Fitting a Nanobody to a CooT Family Nickel-Binding Protein

A surface that mixes charged and greasy side chains poses a chemical problem: covering the greasy ones also takes water away from the charges beside them. The mostly helical site considered here, on a CooT family nickel-binding protein from a Thermoprotei archaeon, is such a surface. All structures are computed, and every reported change in binding is a prediction rather than a measurement.

The target sequence is MCEFKVLLTPNRVEVARDIVNAYYEDGNLILIDILGAKTPLDNTIIETINVDKEELIVIKNPLIGPILNFIKRYTECMHDKKYDRDLDLLWNYIKKRGDELLNDLRKVCQE

The starting nanobody is DVQLQASGGGSVQAGGSLRLSCVASQNISSENPVGWYRQVPGSQRERVALILAEVIDYAGSVEGRFTISRDNAKNSIYLQMNNLKPEDSAVYYCRAYKGRDYWGQGTQVTVSS

Here is the predicted structure of the unmutated complex.
């Protein structure tokens, strides 16, 4: 049985180990270890699955959750051909959050 | 899985006020859209107010009279309804979107002339 370490990019910090199952539920990445314990990770996507090294490389960012919600709702609205105002709220929030992230980054980079 | 429990409905004279509450069974991030819808018999549910973090959206018919708010520490959302009109009479439903829709059971609001 393959048991994965979960490593956070770019510093490869271990955030979980002995993971045998991973899936998305309600916008969270759900990790299940060999004992069946669940570890939910918010704002996280899988970047790389390396079976040979038994590693899952993940990225964490505050935009990921909102974007996943937006994409899922957008897809539902396209399928149903029924516009939902949630899309406008989510998009406005994503834009505002993105601007905040850029401003924070400029401060860290001393711009 | 999220369960929502709405309360605070009742009967009131036109011009009066009511405050609706909705409690979630588990924490819902401020980054998830939540809000209130209402339905009169024979009609579709209609949006009343939505909130996502600091972004708020009201239906035109209630803007200026209703105020949505949330208390993340109590896993609750609120709807303060002022200057109520008979056309505001409906069953009010709280709703959260967290990967899918979660709906409360509804609370009746009745506004008499």
């Amino acid at each position: 049985m393959c048991e994965f370490k979960v490593l956070l990019t770019p510093n490869r910090v271990e955030v979980a180990r002995d993971i045998v199952n991973a899936y998305y539920e309600d916008g969270n990445l759900i990790l299940i270890d060999i004992l069946g314990a669940k570890t939910p990770l918010d704002n996280t996507i899988i970047e790389t699955i390396n079976v040979d090294k038994e590693e899952l490389i993940v990225i964490k960012n505050p935009l990921i959750g909102p974007i996943l919600n937006f994409i899922k709702r957008y897809t539902e609205c396209m399928h149903d051909k029924k516009y939902d105002r949630d899309l406008d709220l989510l998009w406005n929030y994503i834009k505002k959050r993105g601007d905040e992230l850029l401003n924070d980054l400029r401060k860290v980079c001393q711009e | 899985d999220v369960q929502l429990q709405a309360s605070g409905g009742g009967s009131v004279q036109a011009g009066g006020s009511l405050r609706l509450s909705c409690v979630a069974s588990q924490n819902i991030s401020s980054e998830n859209p939540v809000g209130w819808y209402r339905q009169v018999p024979g009609s579709q549910r209609e949006r009343v107010a939505l909130i996502l973090a600091e972004v708020i959206d009201y239906a035109g018919s209630v803007e200026g009279r209703f105020t949505i708010s949330r208390d993340n520490a109590k896993n609750s959302i609120y709807l303060q309804m002022n200057n109520l009109k008979p056309e505001d009479s409906a069953v009010y439903y709280c709703r959260a979107y967290k990967g899918r829709d979660y709906w409360g059971q509804g609370t009746q609001v009745t506004v008499s002339s």

Residues are numbered consecutively along each chain, without an antibody numbering scheme. Each round edits the nanobody and compares the result with the running best, initially the starting design. That design cannot be placed reliably on the target, so its contacts are unknown.

What does L52P do in CDR2, where the original leucine has no known partner? It is predicted to weaken binding, and the placement remains uncertain. Proline shortens the hydrophobic side chain and restricts the backbone, and either could be the cost.

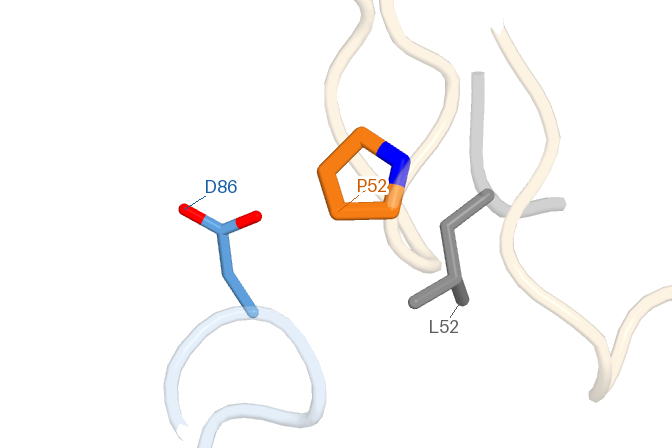
L52P near target Asp86, with the old binder laid onto the new pose, the old side chain gray, the new one orange and target residues blue. Dashes in these pictures mark polar contacts in a single prediction; a bond that most other predictions lack is treated as absent in the text.

How does D57Q fare, replacing a CDR2 aspartate whose contacts are also unknown? The variant is predicted to bind worse. Glutamine is longer and uncharged, but with no dependable pose, the effects of length and charge cannot be separated.

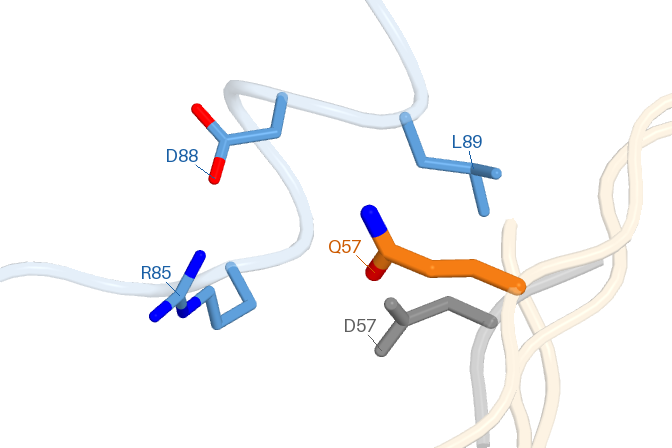
D57Q with target Arg85, Asp88 and Leu89.

What follows from I51F, which puts an aromatic ring in place of a CDR2 isoleucine with no established contact? The edit is predicted to be harmful. The ring might crowd the base of the loop, though no trustworthy complex emerges to support this.

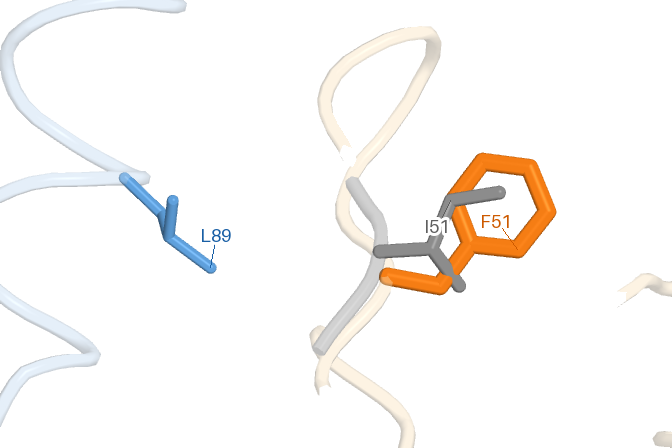
I51F with target Leu89.

What happens when D57A trims the nanobody's Asp57, still without a known partner, to a methyl group? It is predicted to diminish binding, again with no settled pose. Since both a longer and a shorter neutral residue lose ground, the negative charge may be what matters.

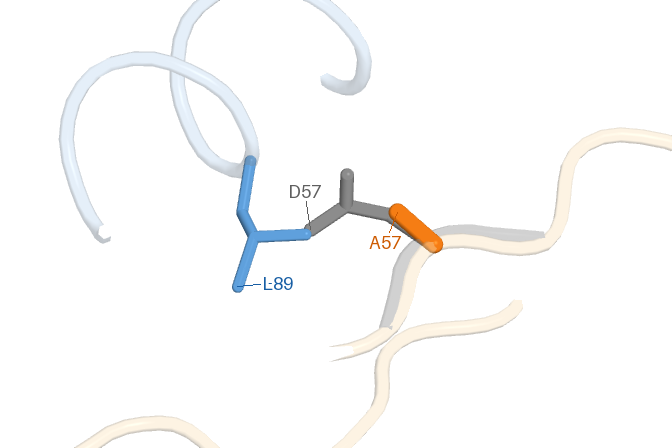
D57A near target Leu89, with the old binder laid onto the new pose.

How does L52F compare, keeping the unplaced Leu52 position hydrophobic but making it aromatic? It is inferior by the score, and its contacts are unresolved. Together with the proline result, this suggests that leucine's size and shape count for more than hydrophobicity alone.

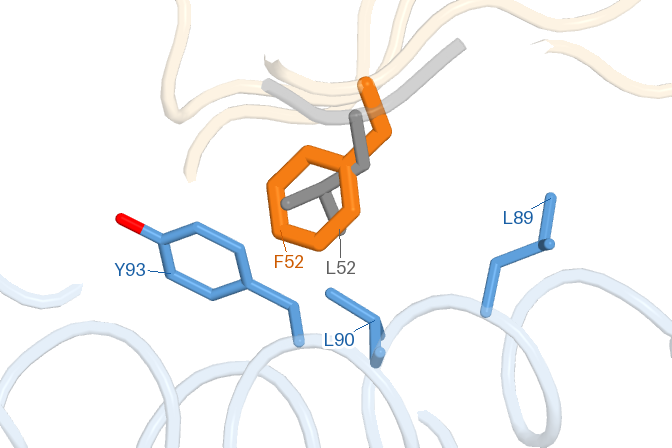
L52F with target Leu89, Leu90 and Tyr93.

What is the effect of P33K, at a CDR1 proline with no assigned contacts? It is predicted to weaken binding. A long, charged side chain may be hard to accommodate here, but the pose is too uncertain to say why.

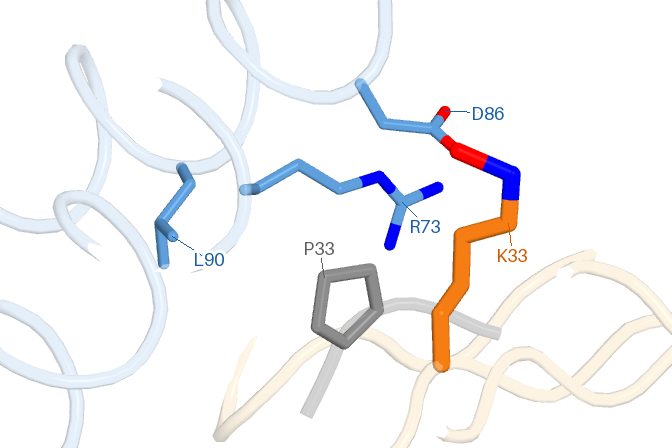
P33K with target Arg73, Asp86 and Leu90.

In CDR3, what does R95N do to an arginine whose partners are unknown? The variant is predicted to bind worse and has no reliable placement. Asparagine gives up both reach and positive charge, either of which could be needed.

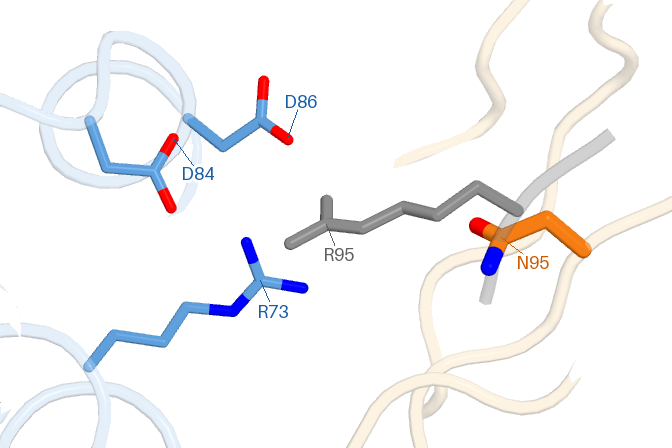
R95N with target Arg73, Asp84 and Asp86.

What comes of Y97F, which removes the hydroxyl from a CDR3 tyrosine with no defined contacts? The edit is predicted to be harmless but brings no clear gain, so it is not kept. The pose stays unresolved, and the hydroxyl appears to contribute little.

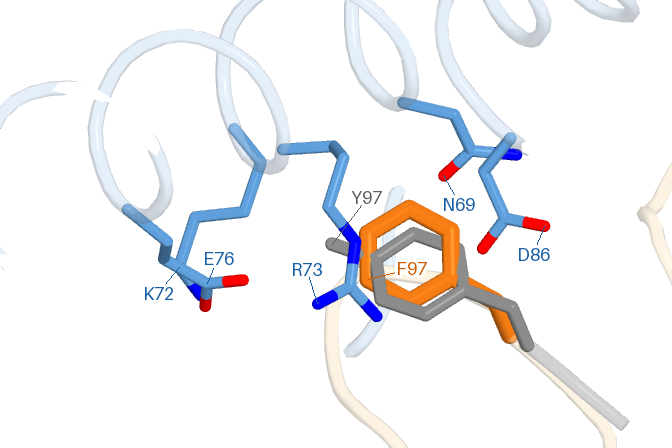
Y97F with target Asn69, Lys72, Arg73, Glu76 and Asp86.

And Y97Q, which exchanges that same unplaced tyrosine for a flexible amide? Predicted binding is about the same, still without a dependable pose, and the running best stays. The ring seems as dispensable as its hydroxyl.

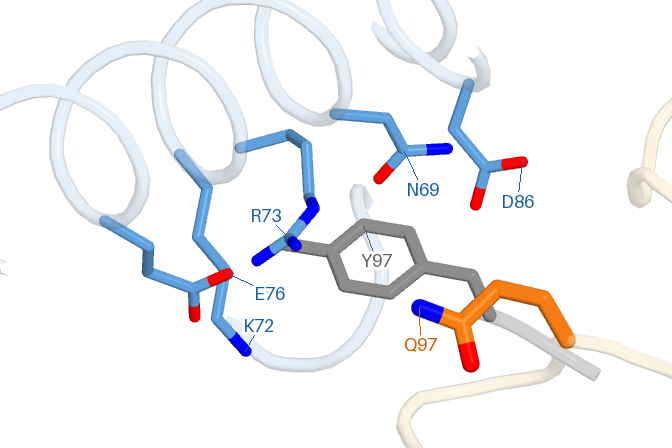
Y97Q with target Asn69, Lys72, Arg73, Glu76 and Asp86.

How does L50R turn out, putting a charge on a CDR2 leucine that has no known contact? It is predicted to be harmful. Losing a hydrophobic group or adding a positive charge could be responsible, and the uncertain placement cannot tell us which.

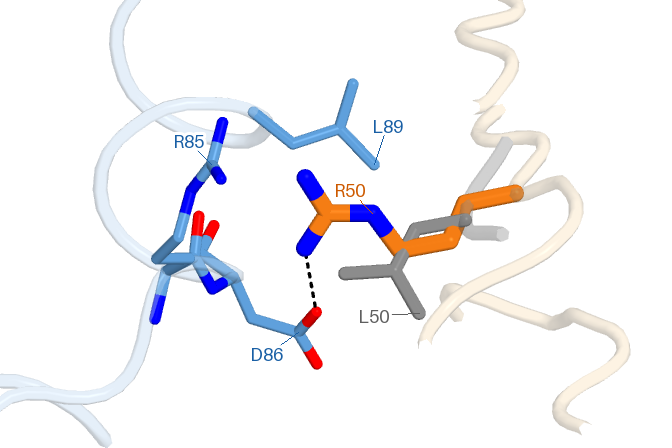
L50R with target Arg85, Asp86 and Leu89.

What does Y97R do at the nanobody's Tyr97, whose partners remain undefined? It is predicted to boost binding and becomes the running best, now with a pose firm enough to interpret. The new arginine forms a salt bridge with target Glu76 and lies against target Arg73. Approaching a like charge carries a cost, but the flat ends of arginines can stack, and a nearby carboxylate can offset their repulsion. Because neutral phenylalanine and glutamine change little, the salt bridge is the likeliest source of the gain.

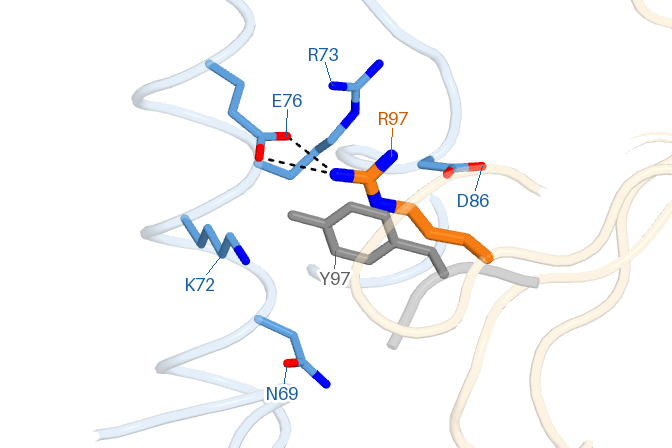
Y97R with target Asn69, Lys72, Arg73, Glu76 and Asp86.

With Y97R carried forward, what does P33V do to a proline that now rests against target Asp86? The edit is predicted to be helpful and is kept. Valine holds the same contact, while over in CDR3 the backbone of the nanobody's Gly99 gains a hydrogen bond to target Lys72. Valine may free the backbone enough for the loops to settle while staying compact and nonpolar, unlike the lysine tried in the starting design.

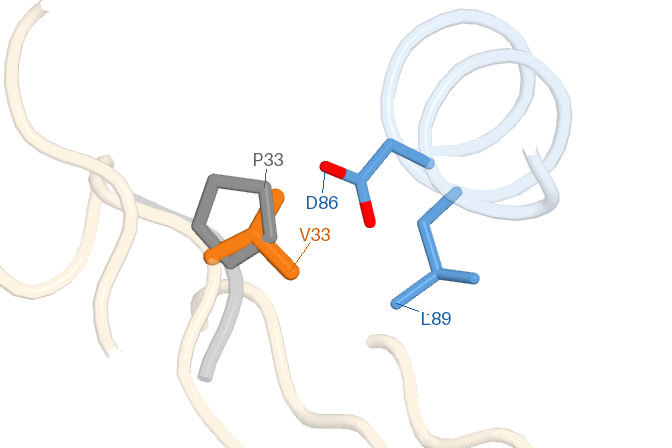
P33V with target Asp86 and Leu89.

What about K98T, at a CDR3 lysine that only grazes target Asp26? The two designs are about level by the score, so lysine stays. Threonine sits more closely against Asp26, and the nanobody's Asp101 is no longer close to the like charge of target Asp86. These apparent benefits may be offset by losing a positive charge near Asp26, or may simply be too small to matter.

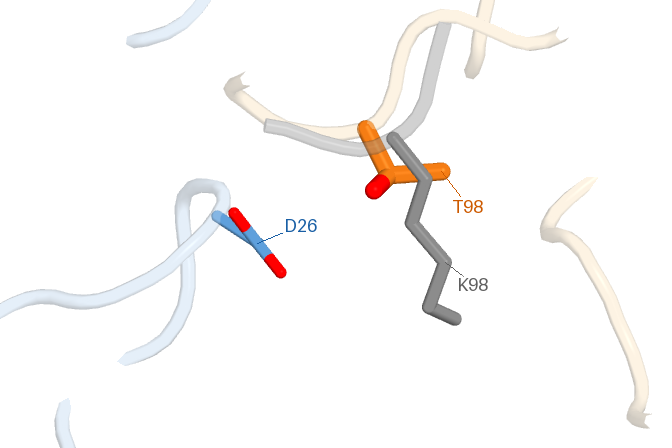
K98T with target Asp26.

What does V55L do in CDR2, where valine packs against target Leu89 and Tyr93? It is predicted to strengthen binding and joins the running best. Leucine keeps the Tyr93 contact and trades Leu89 for Asn92, farther along the target helix. Meanwhile, the nanobody's Val33 shifts from target Asp86 to Leu90, a more natural neighbor for a hydrocarbon. The longer side chain probably improves the fit across this patch, with part of the benefit arising at Val33.

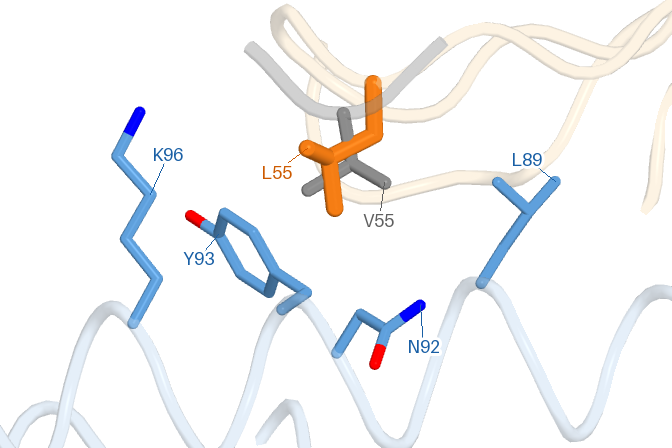
V55L with target Leu89, Asn92, Tyr93 and Lys96.

In CDR1, the nanobody's Glu31 packs against and hydrogen-bonds to target Tyr93, and forms a salt bridge with the target's own Arg97. What happens with E31S? The variant is predicted to bind worse. Serine loses those interactions and merely brushes target Asn69, presumably because it lacks the reach and the charge to replace them.

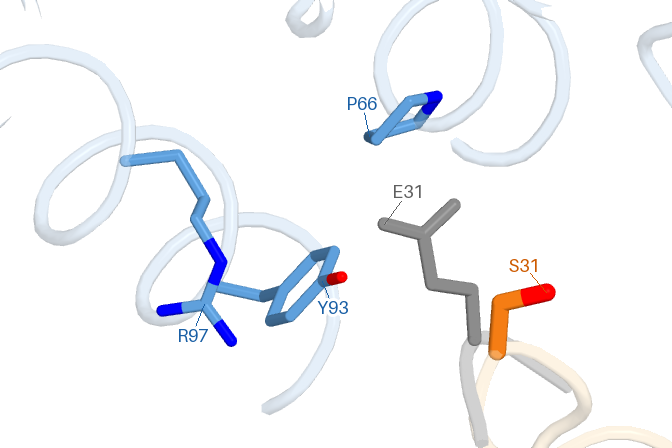
E31S with target Pro66, Tyr93 and Arg97.

How does A53P fare, at a CDR2 alanine that sits against target Tyr93? It is predicted to be very harmful, and the complex can no longer be placed reliably. Proline removes a backbone hydrogen bond donor and narrows the available backbone angles, so it may distort the loop that covers the tyrosine.

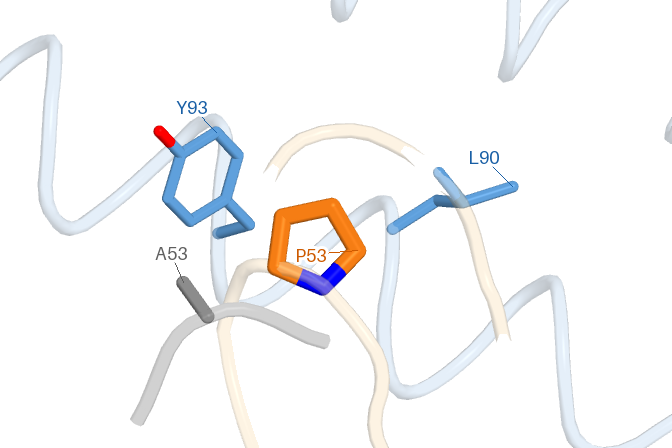
A53P near target Leu90 and Tyr93, with the variant laid onto the earlier design's pose.

What does E31Y do, putting an aromatic ring in place of the glutamate that engages target Tyr93 and Arg97? It is predicted to weaken binding sharply, leaving no dependable pose. Like serine, tyrosine cannot form the salt bridge, and its bulk may add crowding that would account for the larger loss.

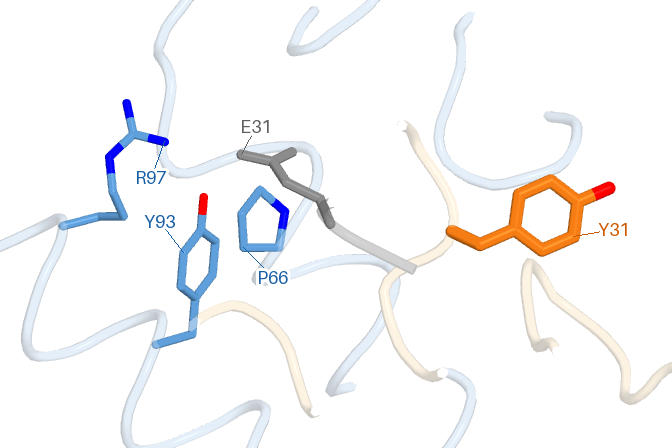
E31Y near target Pro66, Tyr93 and Arg97, with the variant laid onto the earlier design's pose.

The best design overall carries P33V+V55L+Y97R. It is predicted to bind far better than the starting nanobody, although confidence in its modelled interface is only moderate.

Its sequence is DVQLQASGGGSVQAGGSLRLSCVASQNISSENVVGWYRQVPGSQRERVALILAELIDYAGSVEGRFTISRDNAKNSIYLQMNNLKPEDSAVYYCRARKGRDYWGQGTQVTVSS

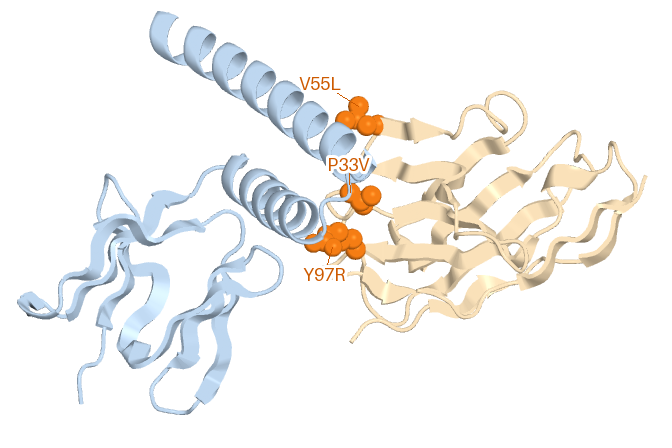
The whole final complex, with the target pale blue, the binder pale orange and the side chains that differ from the start as orange spheres.

The predictions favor a binder that covers target Leu89, Leu90 and Tyr93 with small or medium aliphatic side chains. The nanobody does this with Val33, Leu50, Leu52, Ala53 and Leu55. Fit matters within this group: leucine is preferred to valine at position 55, and to phenylalanine or proline at position 52.

Around that patch, the predictions favor charges that complement their target partners. The best supported are the nanobody's Glu31, reaching target Tyr93 and Arg97, and its Arg97, paired with target Glu76. The final model also pairs the nanobody's Asp57 with target Arg85 and its Arg95 with target Asp86, which may explain the earlier losses at those positions, although those rounds lacked reliable poses. The nanobody's Glu54 forms a salt bridge with target Lys96, and its Gly99 backbone hydrogen-bonds to target Asp26 and Lys72, but neither position is tested by an edit. Position 98 accepts either lysine or threonine.

The predictions argue against neutral residues at nanobody positions 31, 57 and 95, long positive side chains at 33 and 50, phenylalanine at 51 and 52, and proline at 52 and 53. Like charges can be tolerated: the nanobody's Arg47 lies near target Arg85, its Arg95 and Arg97 near target Arg73, and its Asp101 near target Asp86. The favored design keeps these alongside a well-fitted hydrophobic center and the salt bridges around it.